The target is the 16S rRNA methyltransferase RsmD from the Terrabacteria group: MLAKGRVIAGKYRHRHLIALFDEKTRTTKDRVKEAIFSAVGDYINGKTVLDLFAGTGALGIEAISRGAAHGIFCENDSKTYDVLTGNLQMIEEPYNLYFEDYKSALAKIKPNSVSIVIIDPPYRYDIDEIINNVFKAKILTNSYTLVLETDKEYAGVINNAKIKKYKYGLTHVTIIRGEL

The starting design is a 63-residue minibinder: MSKEYIEARKKVKEFKKPKDALKFIIDLMDKTSEKDKKANREINRLLELWFKEHLGIDAKWKD

Modelled complex:
């Protein structure tokens, strides 16, 4: 199914996005987007953001609109990827696209280059496995933020990290701020 | 159907790259008042066309 979304704040605010069926409702997504980027705050400015399960790009595009300097988008589904590339046409900031599995994309990303990783995977994925693979890929800058959007509460522990948890209906949002 | 819609529909079908066609439709959305119900219905038909022609999907609207 199809929905109209939009950028909530920043440089591209009010610009339209096309969302696919597996996205949350626009109202729920707007509240979740605002909570995420309020928690990330000014840290986003000038940073590289990775949208690891980009879908149609809603979270990564919002990050760029709010001040991220560079976006990296990974999407494995060909139809979703075509929508993603269309939504990105308005973006003037540099971005990289990976039309491949997230593990394959992680292997290609430059070491010590990503400050914010957004992880909004299909619910079949094991969030702990994804996080482990992100750390193993050595892509994170020393100061980093992970943003998790999941259908279950995150119960993991990460050394040298502060974890904040939020719930919006059935959606769990976890903000992990850490240092390597 | 307005003459503007008929011309827009023809143009959507002429784009070689799906992303260029989608950008064209998104630009129309950005220019169109949310209160203009006729224009918004016509834009929805262009999106349905895009999904059918470029992705083979019979699109249905959420909400």
């Amino acid at each position: 199914m199809l929905a109209k979304g939009r950028v909530i704040a920043g440089k591209y605010r009010h610009r339209h996005l096309i969302a696919l069926f597996d996205e949350k409702t626009r109202t729920t997504k707007d509240r979740v987007k605002e909570a995420i980027f309020s928690a990330v705050g000014d840290y986003i400015n000038g940073k590289t953001v990775l949208d690891l399960f980009a879908g149609t790009g809603a979270l990564g595009i919002e990050a760029i609109s709010r001040g991220a300097a560079h976006g990296i988008f990974c999407e494995n589904d060909s139809k979703t990827y075509d929508v993603l590339t269309g939504n990105l046409q308005m973006i003037e900031e540099p971005y990289n696209l990976y039309f491949e599995d997230y593990k394959s994309a992680l292997a290609k990303i430059k070491p010590n280059s990503v400050s914010i990783v957004i992880i909004d995977p299909p619910y079949r994925y094991d969030i702990d496995e994804i996080i482990n693979n992100v750390f193993k890929a050595k892509i994170l800058t020393n100061s980093y933020t992970l943003v998790l959007e999941t259908d279950k509460e995150y119960a993991g522990v990460i050394n040298n990290a502060k974890i904040k948890k939020y719930k919006y209906g059935l959606t769990h949002v976890t903000i992990i701020r850490g240092e390597l | 159907m307005s003459k503007e819609y008929i011309e827009a529909r023809k143009k959507v079908k002429e784009f070689k790259k799906p992303k260029d066609a989608l950008k064209f439709i998104i630009d129309l959305m950005d220019k169109t008042s949310e209160k203009d119900k006729k224009a918004n219905r016509e834009i929805n038909r262009l999106l349905e066309l895009w999904f059918k022609e470029h992705l083979g999907i019979d699109a249905k609207w959420k909400d």

The site on RsmD has a strand portion (Leu2 to Lys4, Arg6, and His14 to Ile18) and a helical portion (Lys79, Asp82, Val83, Thr85 to Asn87, and Gln89). The binder meets it with its second and third helices and adjoining loops. All structures and outcomes here are computed, and none has been tested by experiment. Each candidate mutates the binder and is compared with the baseline, the best design so far.

Q: Binder Asp30 forms a salt bridge with target Arg15 and hydrogen-bonds to the backbone and side chain of target His16. How would D30S change the binder's engagement with the target?

A: It greatly weakens predicted engagement, leaving no reliable pose. Serine is uncharged and probably too short to maintain this network.

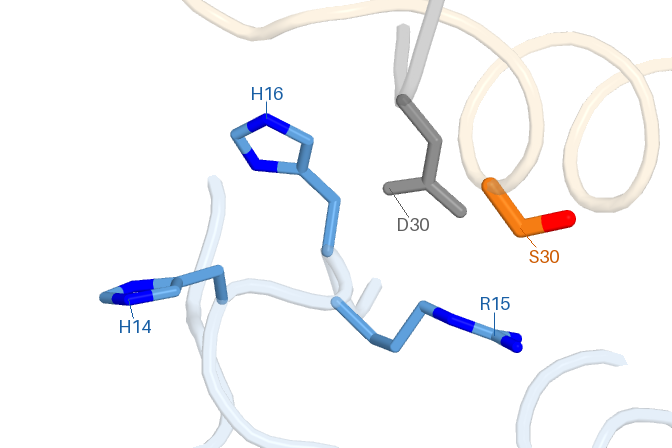
D30S near target His14, Arg15 and His16, with the old side chain gray, the new one orange and target residues blue. These views use one predicted model apiece and draw its polar contacts as dashes; a bond that most other predictions lack is treated as absent in the text.

Q: Binder Lys60, in the tail loop, shares a backbone hydrogen bond with target Leu2. Does K60M help or hurt?

A: It hurts, by prediction. Methionine keeps that bond, but neighboring binder Trp61 loses touch with target Ala3, suggesting a shift in the tail.

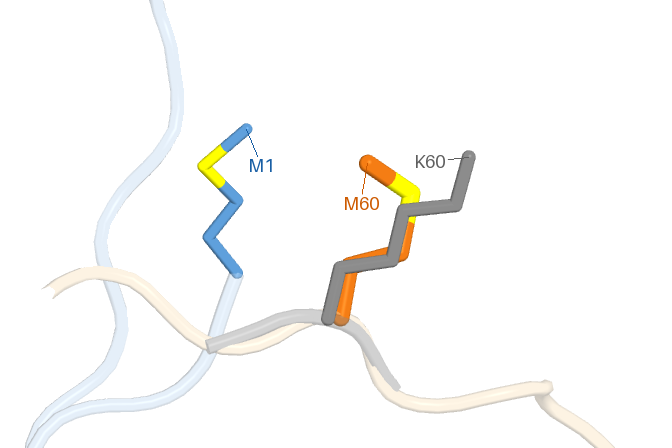
K60M beside target Met1.

Q: Binder Leu22, in helix 2, rests against target Gly86. Is L22D harmful or helpful?

A: Very harmful, apparently: the binder can no longer be modelled in place with confidence. Glycine leaves the target helix open to close packing, and burying a charge there is likely costly.

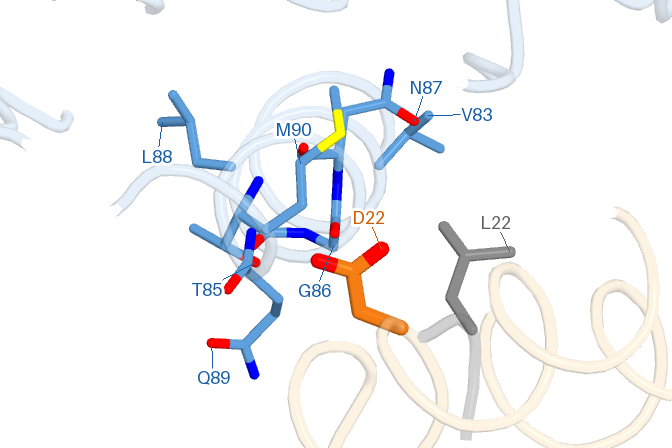
L22D laid onto the earlier design's pose, with target Val83 and Thr85 through Met90.

Q: In binder helix 3, Phe51 touches target Leu2, Ile18, Leu20 and Val83, while Leu55 touches target Lys79 and Asp82. Binder Ala59 meets target Leu2. How would F51Y, L55K and A59Q change engagement?

A: They sharply weaken predicted engagement, and no trustworthy pose emerges. All three add polarity where nonpolar side chains sat, a plausible cause, though their effects cannot be separated here.

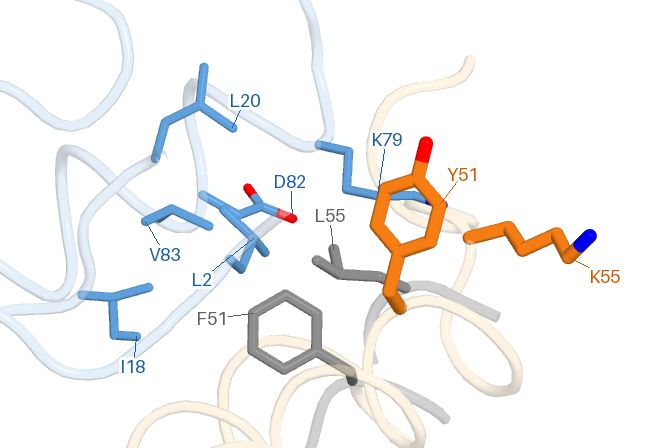
F51Y and L55K among target Leu2, Ile18, Leu20, Lys79, Asp82 and Val83.

Q: Binder Ile26, in helix 2, contacts target His16 and Ile18, and binder Trp61 lies along target Leu2, Ala3 and Lys4. Do I26L and W61F help or hurt?

A: They help in the prediction, and both enter the baseline. Leu26 additionally reaches target Leu17, while Phe61 keeps tryptophan's partners. Elsewhere, binder Leu47 gains target Lys4, but some packing by binder Met29 and Phe51 disappears, as does the backbone bond from binder Lys60. Leucine may fit the strand better, though either mutation could supply the gain.

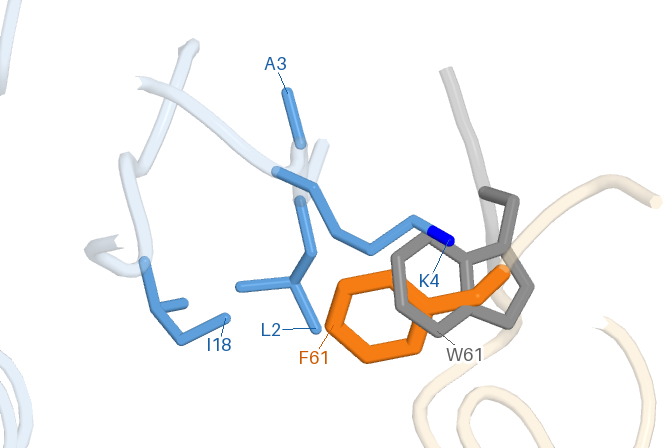
W61F with target Leu2, Ala3, Lys4 and Ile18.

Q: Binder Lys19 touches target Thr85 and Gln89, while binder Asp27 and Glu34 form salt bridges with target Arg15 and Arg6, respectively. Are K19T, D27H and E34I harmful or helpful?

A: Very harmful, apparently, with no dependable predicted pose. Removing acidic partners for the target's arginines may be responsible, but shortening residue 19 could also matter.

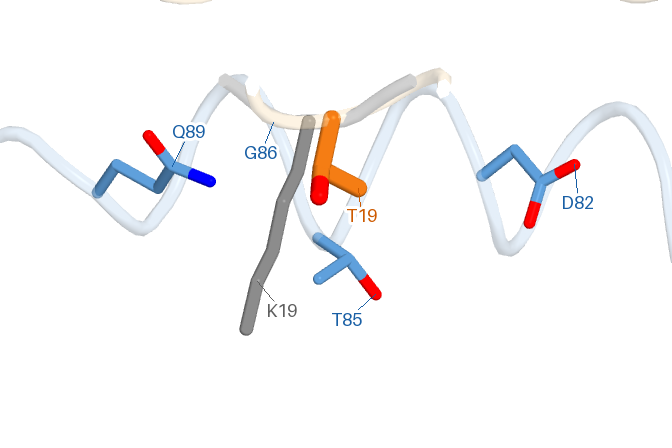
K19T near target Asp82, Thr85, Gly86 and Gln89.

Q: Binder Ser33 sits in a loop and makes no lasting target contact. How would S33D change engagement?

A: It weakens predicted engagement. Aspartate finds no partner either, and binder Glu34 loses its salt bridge to target Arg6. Binder Lys19 and Leu26 also lose packing against target Gln89 and Leu17, respectively. The added charge may disturb the loop.

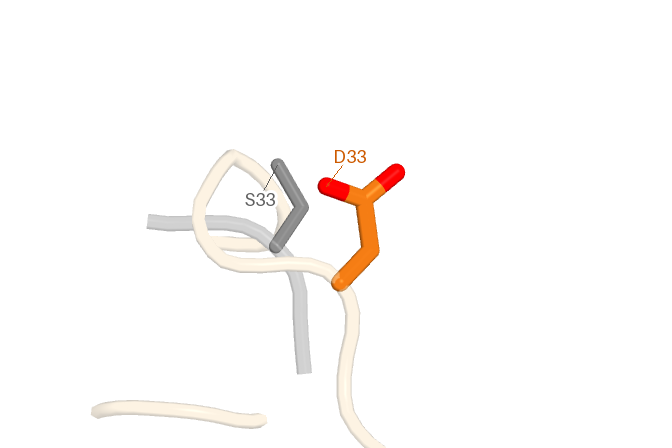
S33D, with no target residue close enough to draw.

Q: Binder Leu26 spans target His16, Leu17 and Ile18. Does L26V help or hurt?

A: It hurts badly in the prediction, and the binder's placement becomes uncertain. Valine is still hydrophobic, but it is shorter and probably cannot fill the space against this strand.

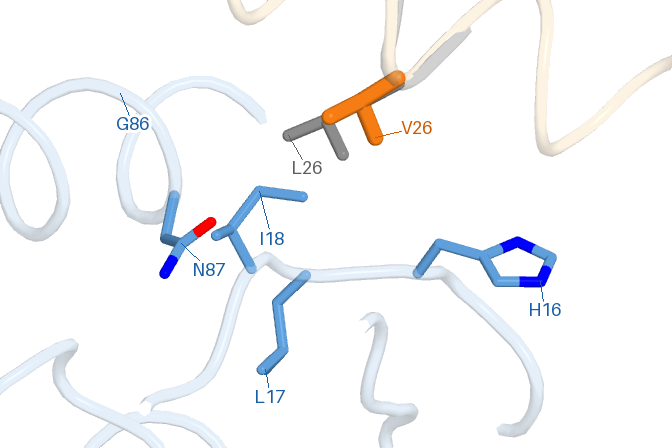
L26V with target His16, Leu17, Ile18, Gly86 and Asn87.

Q: Binder Leu47, in helix 3, touches target Lys4 and Ile18, and binder Ile57 touches target Lys79. Are L47F and I57L harmful or helpful?

A: Harmful, the prediction suggests. Leu57 keeps its partner, but Phe47 retains only target Ile18. Despite gains along the binder's tail and at Phe51, its Leu26, Asp30 and Glu34 each lose an interaction with the target's strands. The bulkier ring may nudge helix 2 aside, although it is not tested alone.

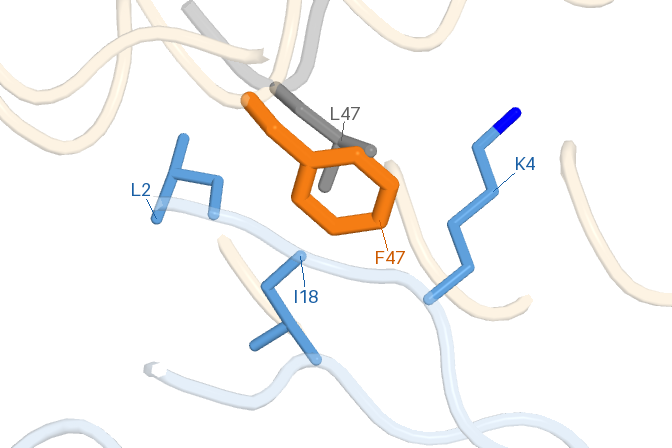
L47F beside target Leu2, Lys4 and Ile18.

Q: Binder Leu55 lies against target Asp82. How would L55K alone change engagement?

A: It greatly weakens predicted engagement. Yet lysine forms a salt bridge with target Asp82 and touches target Lys79, and binder Trp50 also gains target Asp82. Binder Phe61 loses target Lys4, but the contacts do not explain so large a drop. A new salt bridge is no guarantee of a better design.

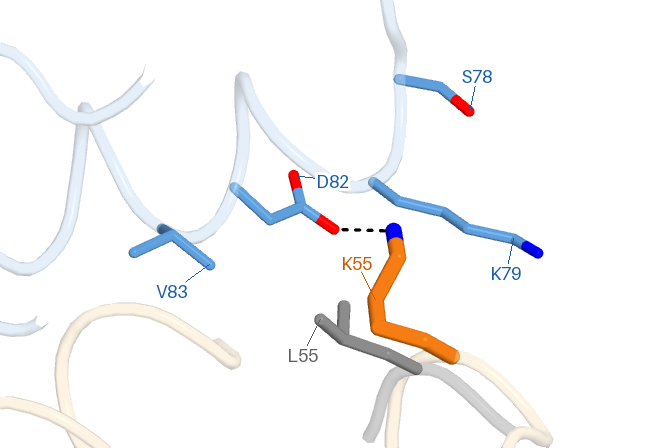
L55K with target Ser78, Lys79, Asp82 and Val83.

Q: Binder Ile6, in helix 1, has no persistent contact with the target. Does I6E help or hurt?

A: It helps, by prediction, and joins the baseline. Glutamate makes no steady contact either, so the interface offers no explanation. A charged residue may simply suit this part of the binder's own helix.

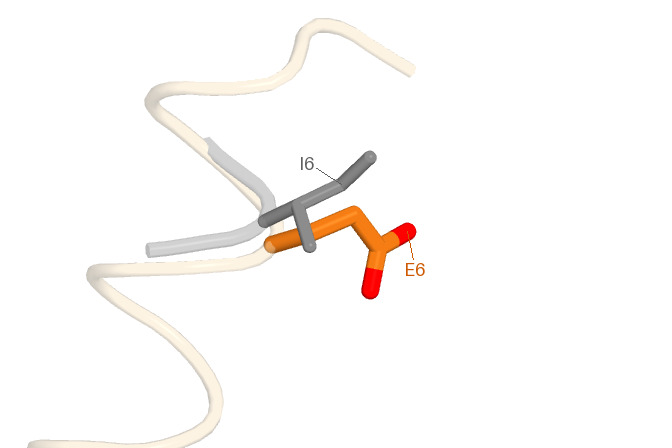
I6E, with no target residue within drawing range.

Q: Binder Asp30 still pairs with target Arg15 and hydrogen-bonds to target His16. Is D30E harmful or helpful?

A: Harmful, apparently, in the model. Glutamate preserves those bonds and adds packing on target His16, but binder Asp27 loses its bridge to target Arg15, and binder Leu22 loses target Val83. Taken with the serine result, this suggests that the position needs both the charge and aspartate's length.

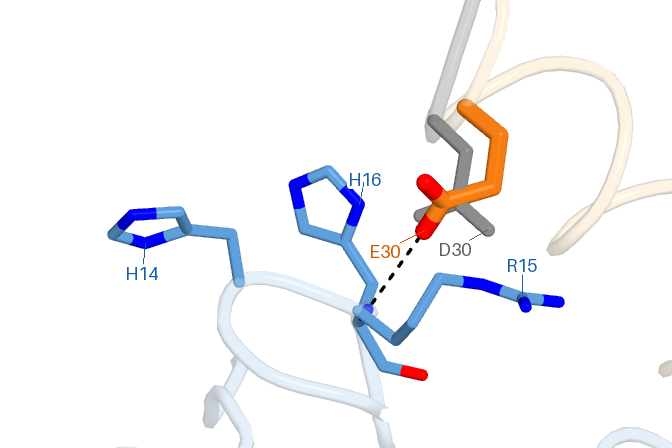
D30E near target His14, Arg15 and His16.

Q: Binder Leu22 now nestles among target Ile18, Val83 and Gly86, and binder Asn44, in helix 3, hydrogen-bonds to target Lys4. How would L22V and N44S change engagement?

A: They severely weaken predicted engagement, giving no convincing pose. Both side chains become shorter, so either may fail to reach its partners.

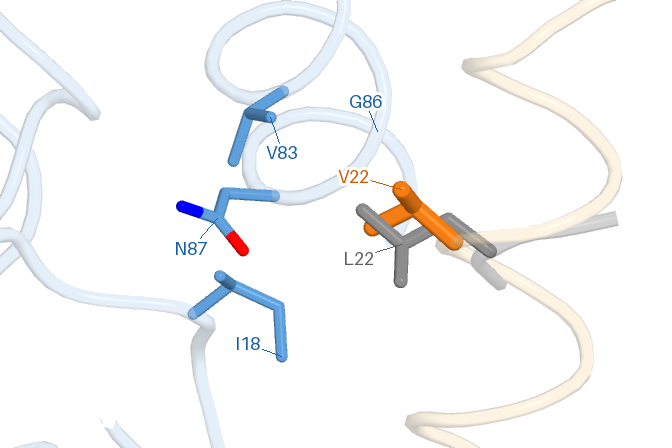
L22V with target Ile18, Val83, Gly86 and Asn87.

Q: Binder Trp50, in helix 3, touches target Val83, while binder loop residues Ser33 and Lys62 have no steady partners. Do S33D, W50F and K62E help or hurt?

A: They help in the prediction, and all three are carried forward. None of the new residues holds a target contact, so contacts leave the gain unexplained. Since S33D alone hurts an earlier baseline, the benefit may come from the other mutations or from the combination.

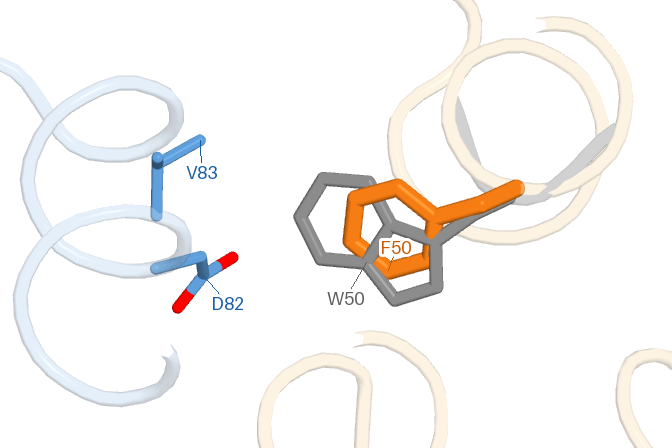
W50F beside target Asp82 and Val83.

Q: Binder Gly56, in the loop after helix 3, only grazes target Lys79. Is G56D harmful or helpful?

A: Helpful, the prediction suggests, and it becomes part of the baseline. Aspartate also just brushes that lysine, without a salt bridge. Longer-range attraction between the charges is one possible reason.

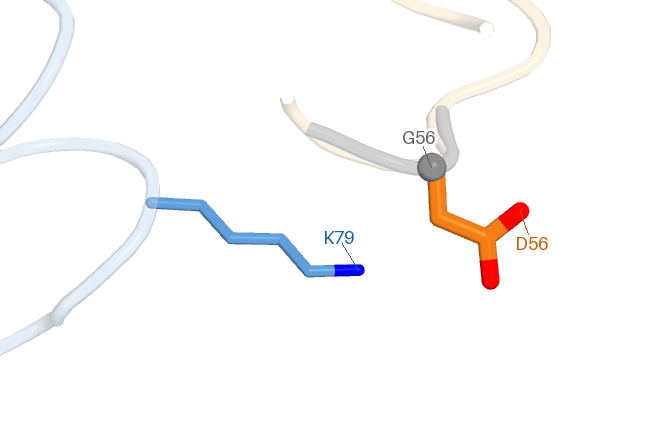
G56D near target Lys79.

Q: Binder Pro18, in helix 2, rests on target Asp82, binder Leu26 covers target His16 to Ile18, and binder His54 has no regular partner. How would P18S, L26I and H54Y change engagement?

A: They greatly weaken predicted engagement. Ser18 scarcely reaches target Asp82, Ile26 keeps only target His16, and Tyr54 finds no partner. Binder Asp20 replaces binder Lys19 in hydrogen bonding to target Gln89. Thinner packing along helix 2 is a likely cause, though no single mutation can be blamed.

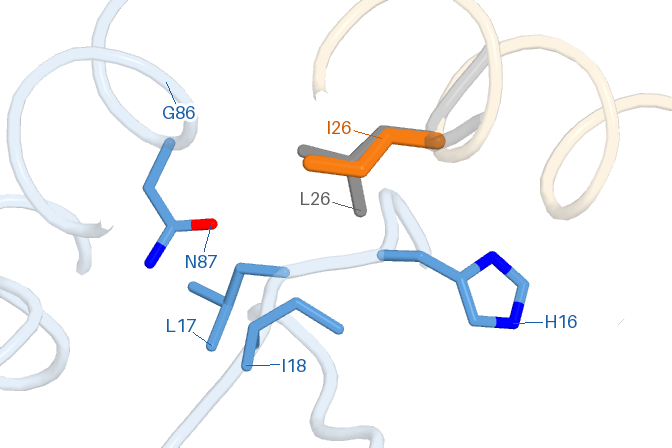
L26I with target His16, Leu17, Ile18, Gly86 and Asn87.

Q: Binder Ala59, in the tail, has no stable target contact in this baseline. Does A59L help or hurt?

A: It hurts, by prediction. Leucine meets target Lys79 and Asp82, but the binder sits in a different pose. The larger side chain may favor an arrangement that suits the rest of the interface less well.

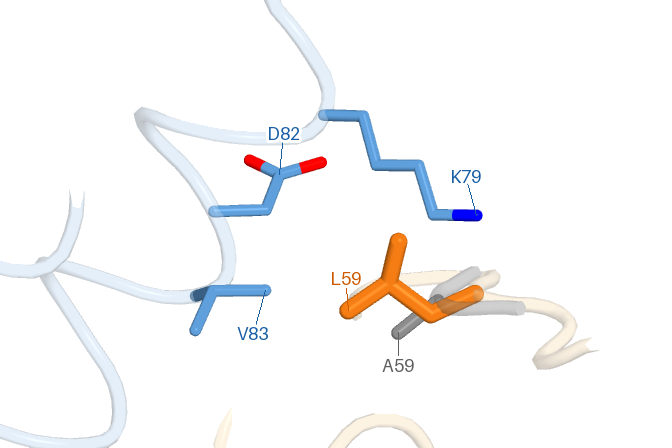
A59L with target Lys79, Asp82 and Val83, the old binder laid onto the new pose.

Q: Binder Pro18 touches target Asp82, binder Lys23 touches target Gln89, and binder Leu26 lies across target His16 to Ile18. Are P18Q, K23N and L26T harmful or helpful?

A: Very harmful, apparently, as no credible complex is predicted. Threonine is short and branched like valine, and polar besides, so it may leave the same gap. The other mutations could contribute too.

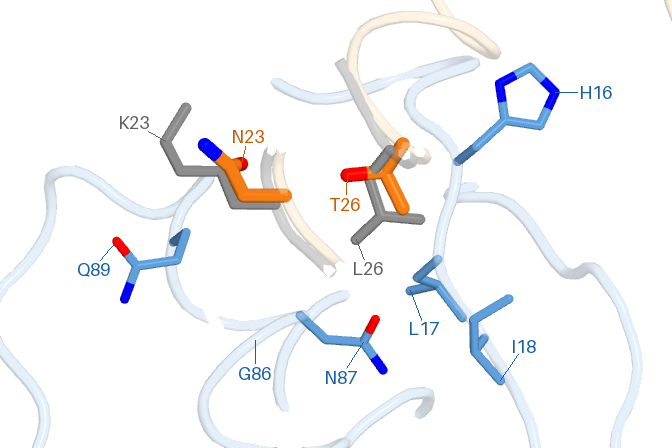
L26T and K23N with target His16, Leu17, Ile18, Gly86, Asn87 and Gln89.

The best design carries I6E, I26L, S33D, W50F, G56D, W61F and K62E. It is predicted to be far better than the start, and its interface is modelled with confidence.

Its sequence is: MSKEYEEARKKVKEFKKPKDALKFILDLMDKTDEKDKKANREINRLLELFFKEHLDIDAKFED

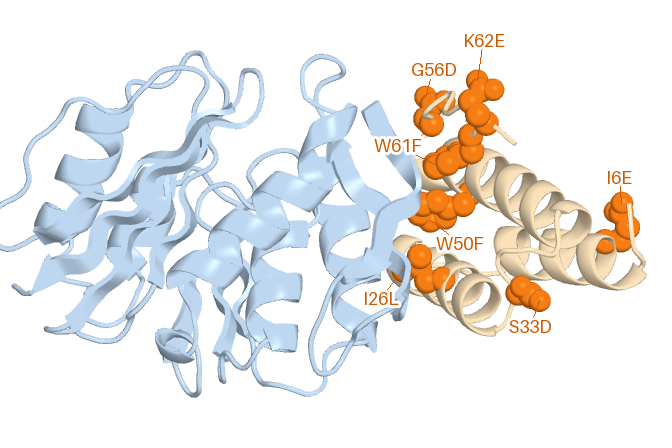
The whole final complex, with the target pale blue, the binder pale orange and side chains that differ from the start as orange spheres.

Against this target, the predictions favor a binder anchored by helix 2. Leucine at position 22 sits among target Ile18, Val83 and Gly86, leucine at 26 spans target His16 to Ile18, and aspartate at 30 pairs with target Arg15 while hydrogen-bonding to target His16. Binder Pro18, Lys19 and Lys23 line the target helix, and binder Met29 meets target Lys4 and His16.

Beyond that helix, the favored design offers target Lys4 a hydrogen bond from binder Asn44 and adds nonpolar packing through binder Leu47, Phe51, Leu55, Ile57 and Phe61. Acidic residues are favored at binder positions 6 and 56, despite little or no direct contact. The predictions argue against shortening residue 26, placing aspartate at 22 or lysine at 55, replacing Asp30 even with glutamate, and putting leucine at 59 or methionine at 60. With less certainty, because the mutations come in groups, they also discourage valine at 22, a bulky ring at 47 and added polarity at 51.